Target, an EAL domain-containing protein from Pluralibacter: MQTDNCPETASQETLSPPEEVRVTGFRLELIHFLRRPLHGVREVLSEVSAGVAAEDFFRDLSEESKKQLFCQQMASVLPLSGRYTLNLSVSMLADAAFVEQILAQKLGRKIIIEIQDPGSLLRLNSVEQQTIFTAVKRLSAGEYQVWLDDLYPEHLYAWSRSGLIFDAVKIDCHLFRQFSQSAAVFARLVRRYRDAGKMVVVEGVESSEDYIICLRSAADALQGYFFRQEWRRLSLH

Starting binder, a nanobody (VHH): QLQLVESGGGLVQAGGSMRLSCAASRNIVEFYLGWHRQAPGKQRELVASILVFLAKYADSVKGRFTISRDNTKNTVYLQMNSLKVEDTAVYYCAANEFGSSERYWGQGTQVTVSS

In silico complex, binder last:
């Protein structure tokens, strides 16, 4: 049961943009493809005000604020050339009306969907999980690529029950650090991830050594500080 | 430069419906779009806004009004159902380029709801 009945003074959402300006802009981080002729793909990441703990800020956003932020990110990149990945949470995928609104835009040539929290699937019952799988299938049928971000090995089985091979799966920076101490161990991780995705993207590439480890694996694309000269920033006022 | 032209206003009986249109002079896909209204003797107030596809509404119109857009026609709409005498006002289309404080206004269209 929701605890918040709308009080008489709860009209602030309808009158003006939020008073707190905590998202100050967007960073467009290059996704560098190693062996494919793909260019100009960037992930849209939010930048927040100094003195604000970013992880806490994003974790504490309401569902409505998450949807608003998604649309703000979309609006920011629509006039730009290139393709962009935008992050959706599992909870946003559960909102069928929101998914239908994304589909109605017919922007799959421009916008790629990243599921930012694939571990959240594990907290859902089987009916709820099927709702998520249906949403992904609908997005794919609508010509949107769907990528899994932050994917850990223990998540693989749960997502495999969708019957989908995702357009990409991402190995996050912590997992990369852990497994890249051995090139052979990392290459095996990449091969395992290819069972879930057509492409494997590696995050947290910071050095030439990191680049070479990835190049010698079956990884398809890289992201991280190593490519910072190719990042772009958009400021909000 | 963006120019906005409203149309569709007029006289309607309470309980009736009306659709307002706002034609933009160029592509508005990245714009934060809205409808505002101003009744005689009152301040202009936001009625509905839309960013890409995400709509927000004033509490006084939720469930009765629907904002929508057609980017191929550079047009934003306000569908107004179950109209009340209190909805009588001049309705203005507004647009902000996203990320900018600069706002563009239309000339307004009169909506009069009679009992």
């Amino acid at each position: 049961m929701q605890t918040d009945n709308c009080p008489e003074t709860a009209s602030q959402e309808t009158l003006s943009p939020p008073e707190e300006v905590r998202v100050t802009g967007f960073r467009l981080e290059l996704i560098h493809f190693l062996r494919r002729p793909l260019h100009g793909v960037r992930e849209v990441l939010s930048e927040v005000s100094a003195g604000v703990a970013a992880e806490d800020f994003f974790r504490d956003l309401s569902e409505e604020s998450k949807k608003q932020l998604f649309c703000q990110q979309m609006a920011s990149v629509l006039p730009l050339s290139g393709r962009y990945t935008l992050n959706l949470s599992v909870s946003m995928l559960a909102d069928a009306a929101f998914v239908e609104q994304i589909l109605a835009q017919k922007l799959g040539r421009k916008i790629i969907i990243e599921i930012q929290d694939p571990g959240s699937l594990l907290r859902l019952n089987s009916v709820e999980q099927q709702t998520i799988f249906t949403a992904v299938k609908r997005l794919s049928a609508g010509e949107y690529q769907v990528w899994l971000d932050d994917l850990y090995p223990e998540h693989l089985y749960a997502w495999s029950r969708s019957g989908l091979i995702f357009d990409a799966v991402k190995i996050d920076c912590h997992l990369f650090r852990q497994f890249s101490q051995s090139a052979a161990v990392f290459a095996r991780l990449v091969r395992r991830y290819r069972d879930a995705g057509k492409m494997v993207v590696v995050e947290g590439v910071e050095s030439s050594e990191d680049y070479i480890i990835c190049l010698r694996s079956a990884a398809d694309a890289l992201q991280g500080y190593f490519f910072r000269q190719e990042w772009r920033r958009l400021s909000l006022h | 430069q963006l120019q906005l032209v409203e149309s569709g206003g007029g006289l309607v009986q309470a309980g009736g419906s009306m659709r307002l249109s706002c034609a933009a002079s160029r592509n508005i896909v990245e714009f934060y779009l809205g409808w505002h209204r101003q009744a005689p003797g009152k301040q202009r107030e936001l009625v509905a806004s839309i960013l890409v596809f995400l709509a927000k509404y004033a509490d006084s119109v939720k469930g009765r009004f629907t904002i929508s857009r057609d980017n191929t026609k550079n047009t934003v709409y306000l569908q107004m159902n179950s109209l009340k005498v209190e909805d009588t006002a001049v309705y203005y289309c507004a647009a902000n380029e996203f990320g900018s404080s600069e706002r563009y206004w239309g000339q307004g269209t009169q909506v009069t709801v009679s009992s």

The site is largely helical. The binder's CDR2 residues L51, V52, F53 and L54 lie against target residues between K67 and A75, with F53 also reaching target F98, Q101, I102 and Q105. In CDR1, E30 rests on target P79, while the binder's own F98, in CDR3, meets target Q72, A75 and L236.

Numbering is sequential along each chain and follows no antibody scheme. All structures and binding effects are computed, not measured. Each trial modifies the best design so far, called the reference.

## Trial 1: R103->T

Following R103->T, the binder is predicted to bind about as strongly as before. Neither side chain makes a stable target contact from this CDR3 position, which may explain the indifference. The starting design remains the reference.

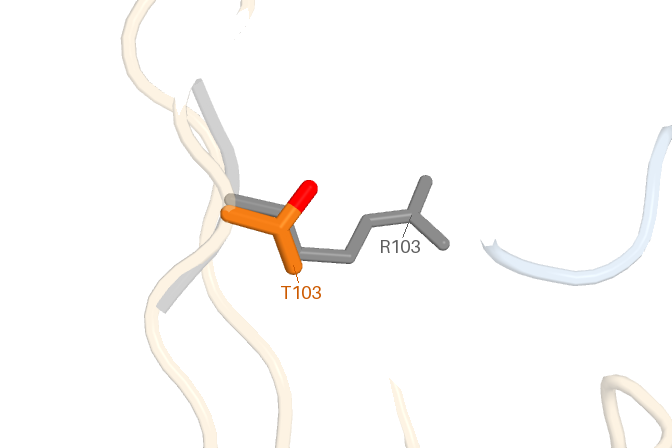
R103->T, with the old binder superposed on the new pose, the old side chain gray and the new one orange; target residues, blue elsewhere, are too distant to appear. These views use one predicted model apiece and draw its polar contacts as dashes; some don't hold up in repeat predictions, and the text doesn't count them.

## Trial 2: K56->L

The substitution modeled here is K56->L, and it appears to impair binding severely. The CDR2 lysine only grazes target Q68, yet the leucine variant cannot be placed reliably on the target. A long, charged side chain may suit this polar edge, although so light a contact does not explain the size of the loss. K56 stays.

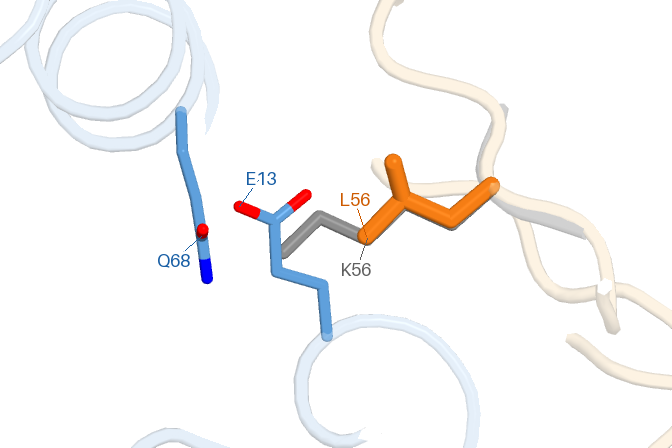
K56->L near target E13 and Q68, with the variant superposed on the earlier pose.

## Trial 3: F98->L

For the binder's F98->L variant, the computed result is a gain in binding over the reference. Phenylalanine lies against target Q72, A75 and L236, whereas leucine keeps only Q72. The pose shifts, and binder F53 loses its backbone hydrogen bond to target Q101. These losses do not account for the gain, though a smaller side chain may let the binder settle more comfortably. L98 is carried forward.

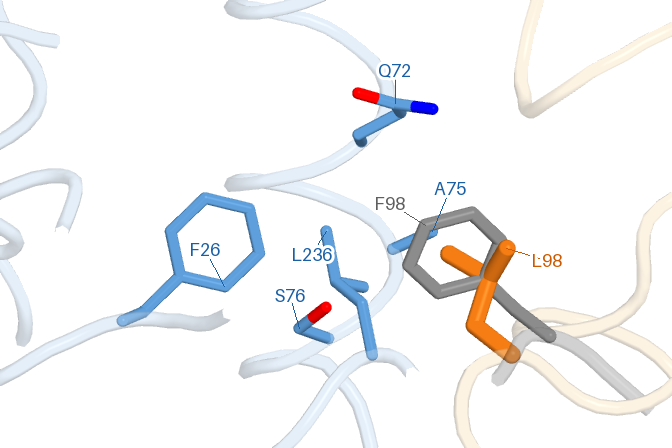
F98->L among target F26, Q72, A75, S76 and L236.

## Trial 4: L54->R

Following L54->R, the binder is predicted to bind far more weakly. Leucine fits against target K67, Q68 and C71; with arginine, no dependable binding arrangement emerges. The spot probably requires leucine's shape and nonpolar surface, and a positive charge near target K67 may add to the cost. The reference is unchanged.

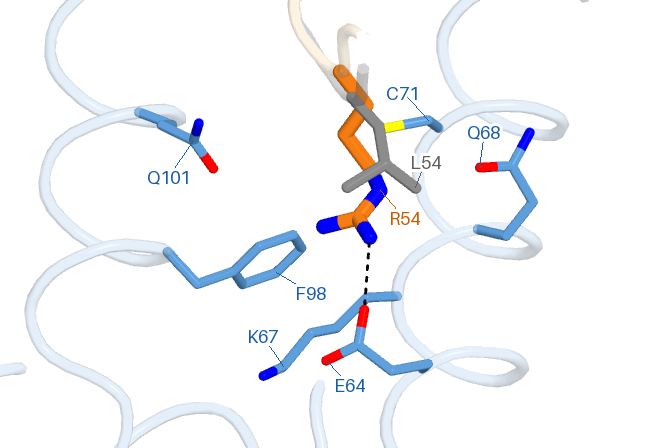
L54->R with target E64, K67, Q68, C71, F98 and Q101.

## Trial 5: N96->Q

Modeling N96->Q in CDR3 suggests that it enhances binding. Asparagine has no lasting target contact, but glutamine lies against target L15 and hydrogen-bonds to its backbone. The binder's framework also engages: H36 meets target L15, and L46 forms a backbone hydrogen bond to target E13. The extra methylene plausibly brings the amide within reach of this target loop. This variant becomes the reference.

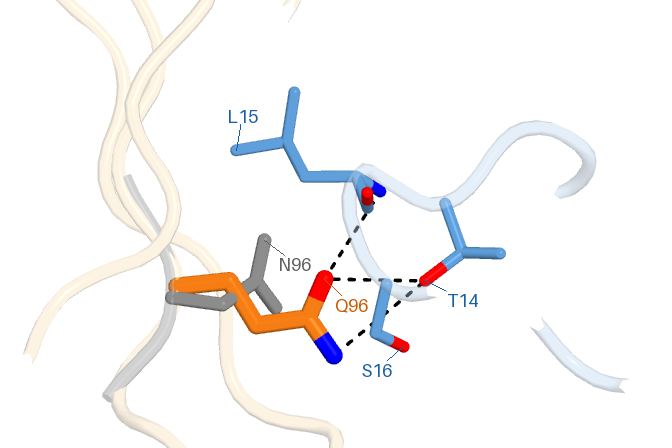
N96->Q beside target T14, L15 and S16, with the old binder superposed on the new pose.

## Trial 6: L54->I

For L54->I, the predicted result is a large loss of binding relative to the reference. Isoleucine keeps target C71 but gives up K67 and Q68. The hydrogen bonds from binder L46 and Q96 disappear, as does the contact of L98 with target Q72, although binder V52 gains target C71. Because the isomers are similarly hydrophobic, branching next to the backbone is the likely problem. L54 is retained.

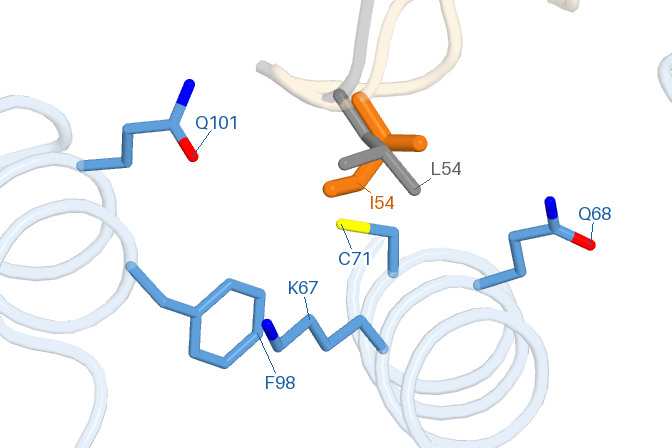
L54->I with target K67, Q68, C71, F98 and Q101.

## Trial 7: K56->N

Following K56->N, the binder is expected to bind more weakly. In this reference, lysine brushes target P17, E64 and Q68, while asparagine brushes only Q68. Binder L46 and Q96 again lose their hydrogen bonds to the target loop. Both replacements at position 56 remove reach and positive charge, which may matter near acidic target E64. The substitution is dropped.

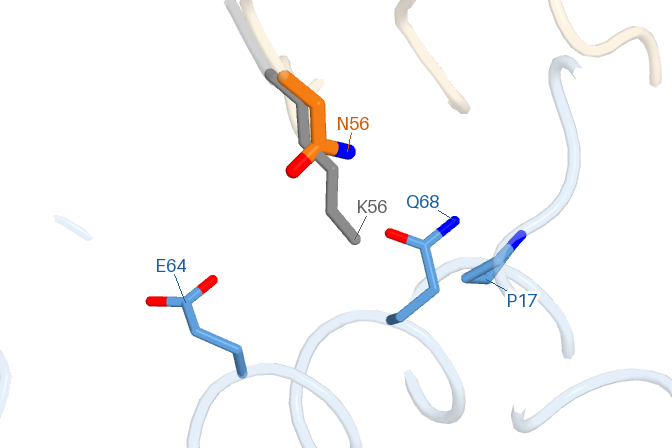
K56->N near target P17, E64 and Q68.

## Trial 8: E30->R

The change modeled here is E30->R, and it appears to enhance binding greatly. Both side chains rest on target P79. Elsewhere, binder V29, V52 and F53 gain contacts with target P79, C71 and F70, respectively, while binder L51 loses target A75. Arginine may seat CDR1 and CDR2 better, but no new salt bridge appears to explain the effect of reversing the charge. R30 joins the reference.

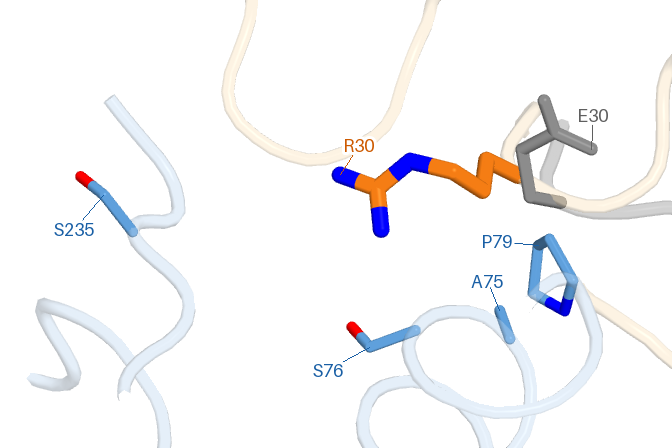
E30->R with target A75, S76, P79 and S235.

## Trial 9: L51->G + L54->D

For L51->G + L54->D, computed binding falls far below that of the reference. Binder L51 had covered target C71 and Q72, and L54 target K67, Q68 and C71; the variant has no well-defined placement. Removing one side chain and making the other charged probably dismantles the nonpolar cover around target C71, though the two effects cannot be separated. Both leucines stay.

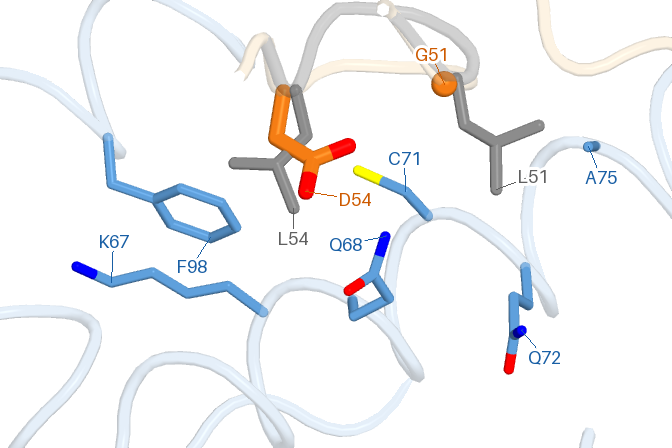
L51->G + L54->D superposed on the earlier pose, with target K67, Q68, C71, Q72, A75 and F98.

## Trial 10: R30->I + L98->P

Following R30->I + L98->P, predicted binding is much weaker. Isoleucine still meets target P79. However, where L98 in this reference lies against target Q72, S76 and L236, proline only skims Q72 and L236. Binder V29 also loses target L78 and P79, and V52 loses target M74. Proline may distort CDR3 and isoleucine may unsettle CDR1, but neither is tested alone. Neither is kept.

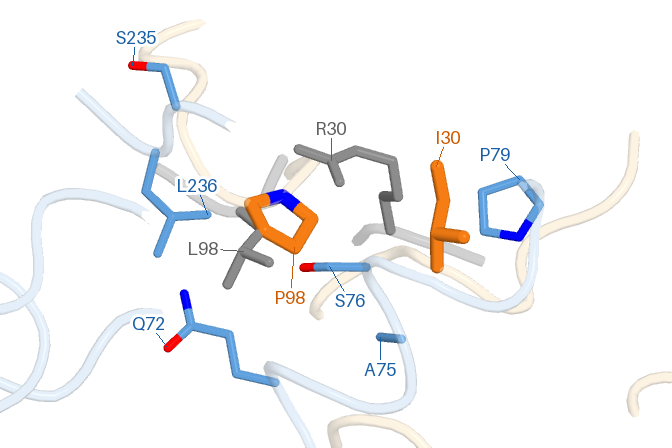
R30->I + L98->P with target Q72, A75, S76, P79, S235 and L236.

## Trial 11: S49->K

When S49->K is modeled, binding appears essentially unaffected. The CDR2 serine makes only glancing contact with target L15, whereas lysine lies against it and hydrogen-bonds to the backbone of target T14 and L15. The cost of immobilizing and desolvating a flexible, charged side chain may cancel these additions. The reference keeps S49.

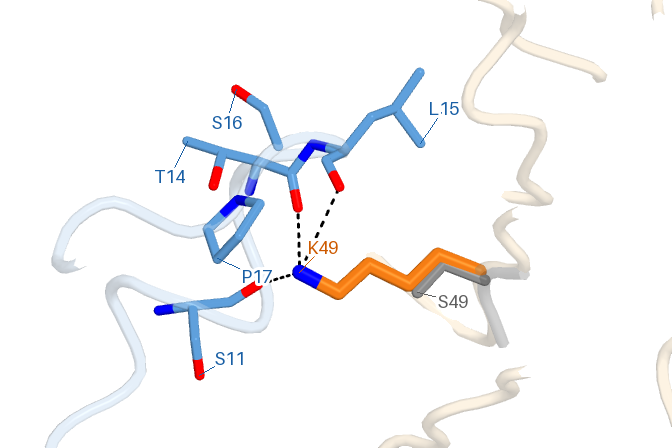
S49->K beside target S11, T14, L15, S16 and P17.

## Trial 12: L33->I + R103->T

For L33->I + R103->T, the predicted result is a gain in binding over the reference. Position 33, in CDR1, only grazes target L15 before and after, and threonine gives up a hydrogen bond that R103 now makes to the backbone of target E13. Binder S49 gains packing on target L15 and a hydrogen bond to its backbone, L51 regains target A75, and V52 loses target C71.

The benefit therefore seems indirect. Trial 1, where R103->T is neutral, hints at a role for L33->I, but the different background leaves this unresolved. Both substitutions are carried forward.

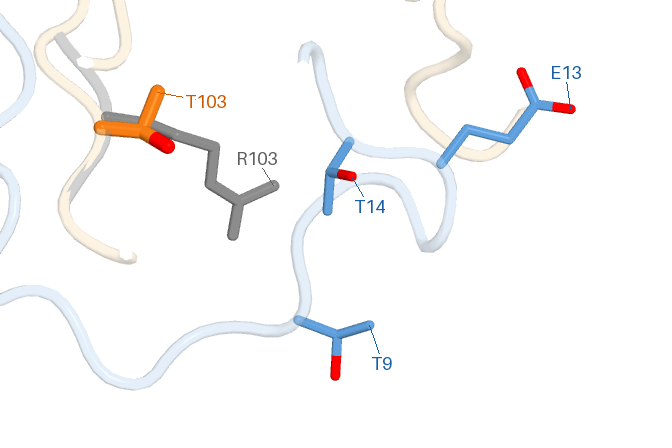
R103->T with target T9, E13 and T14.

## Trial 13: F53->W

Following F53->W, the binder is predicted to bind far more weakly. Both rings contact target F70, C71, M74, F98, Q101, I102 and Q105, but tryptophan lacks the backbone hydrogen bond to Q101. Binder V52 loses target M74, although Q96 regains its hydrogen bond to target L15. The larger ring probably fits this mostly hydrophobic pocket poorly and displaces the adjoining backbone. F53 stays.

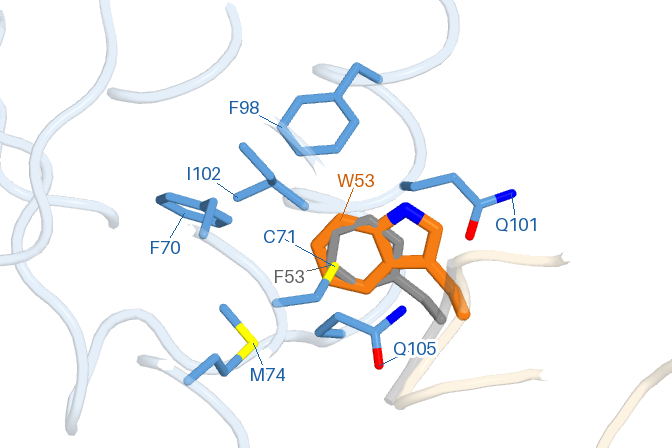
F53->W among target F70, C71, M74, F98, Q101, I102 and Q105.

## Trial 14: E102->S

The substitution modeled here is E102->S, and it appears to leave binding about the same. Neither residue holds a target contact from this CDR3 position. Binder G99 gains a main-chain hydrogen bond with target H237 while V52 loses target M74, changes that may offset each other. The reference stands.

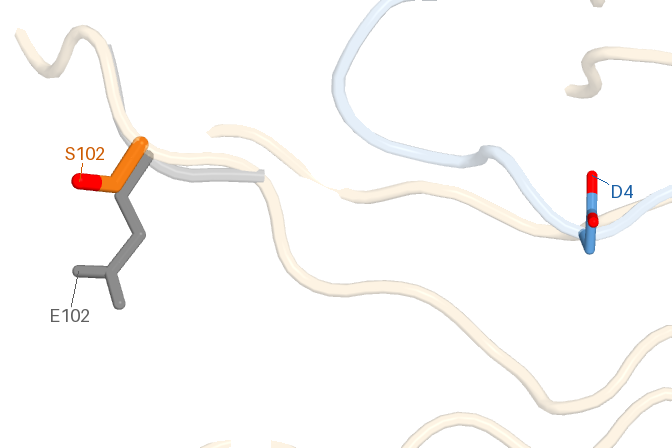
E102->S near target D4.

## Overall design and site preferences

The best design carries E30->R + L33->I + N96->Q + F98->L + R103->T: QLQLVESGGGLVQAGGSMRLSCAASRNIVRFYIGWHRQAPGKQRELVASILVFLAKYADSVKGRFTISRDNTKNTVYLQMNSLKVEDTAVYYCAAQELGSSETYWGQGTQVTVSS

It is predicted to bind far better than the starting design, and its interface is modeled with confidence.

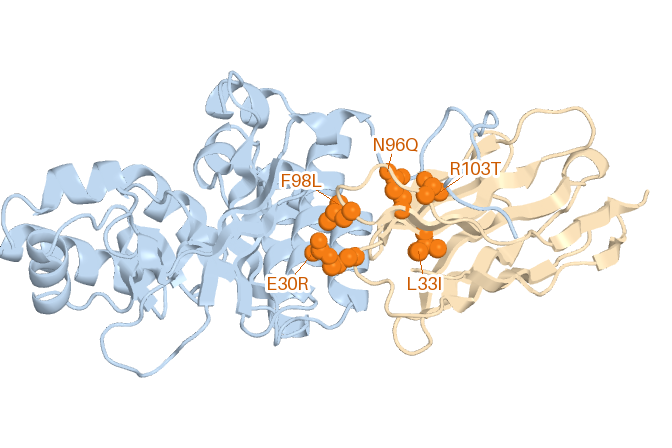
The final complex, with the target pale blue, the binder pale orange and side chains that differ from the start as orange spheres.

The predictions favor a closely fitted hydrophobic core at binder positions 51 to 54. L51 and V52 cover target C71, Q72, M74 and A75, F53 fills the helical pocket and makes a backbone hydrogen bond to target Q101, and L54 spans target K67, Q68 and C71.

Around this core, they favor arginine at binder position 30 beside target P79, leucine at 98 against target Q72 and L236, and lysine at 56, which in the final model hydrogen-bonds to the backbone of target T14. Target L15 offers a second anchor, surrounded by binder Y32, H36, L46, S49, A94 and Q96. Glutamine is preferred to asparagine at 96, and I33 and T103 are favored as a pair.

The changes to avoid in the binder, on these predictions, are tryptophan at 53, charge or beta-branching at 54, and a shorter, neutral residue at 56, along with the pairs G51 + D54 and I30 + P98. Lysine at 49 and serine at 102 bring no computed advantage, so added hydrogen bonds alone are a poor guide to improvement.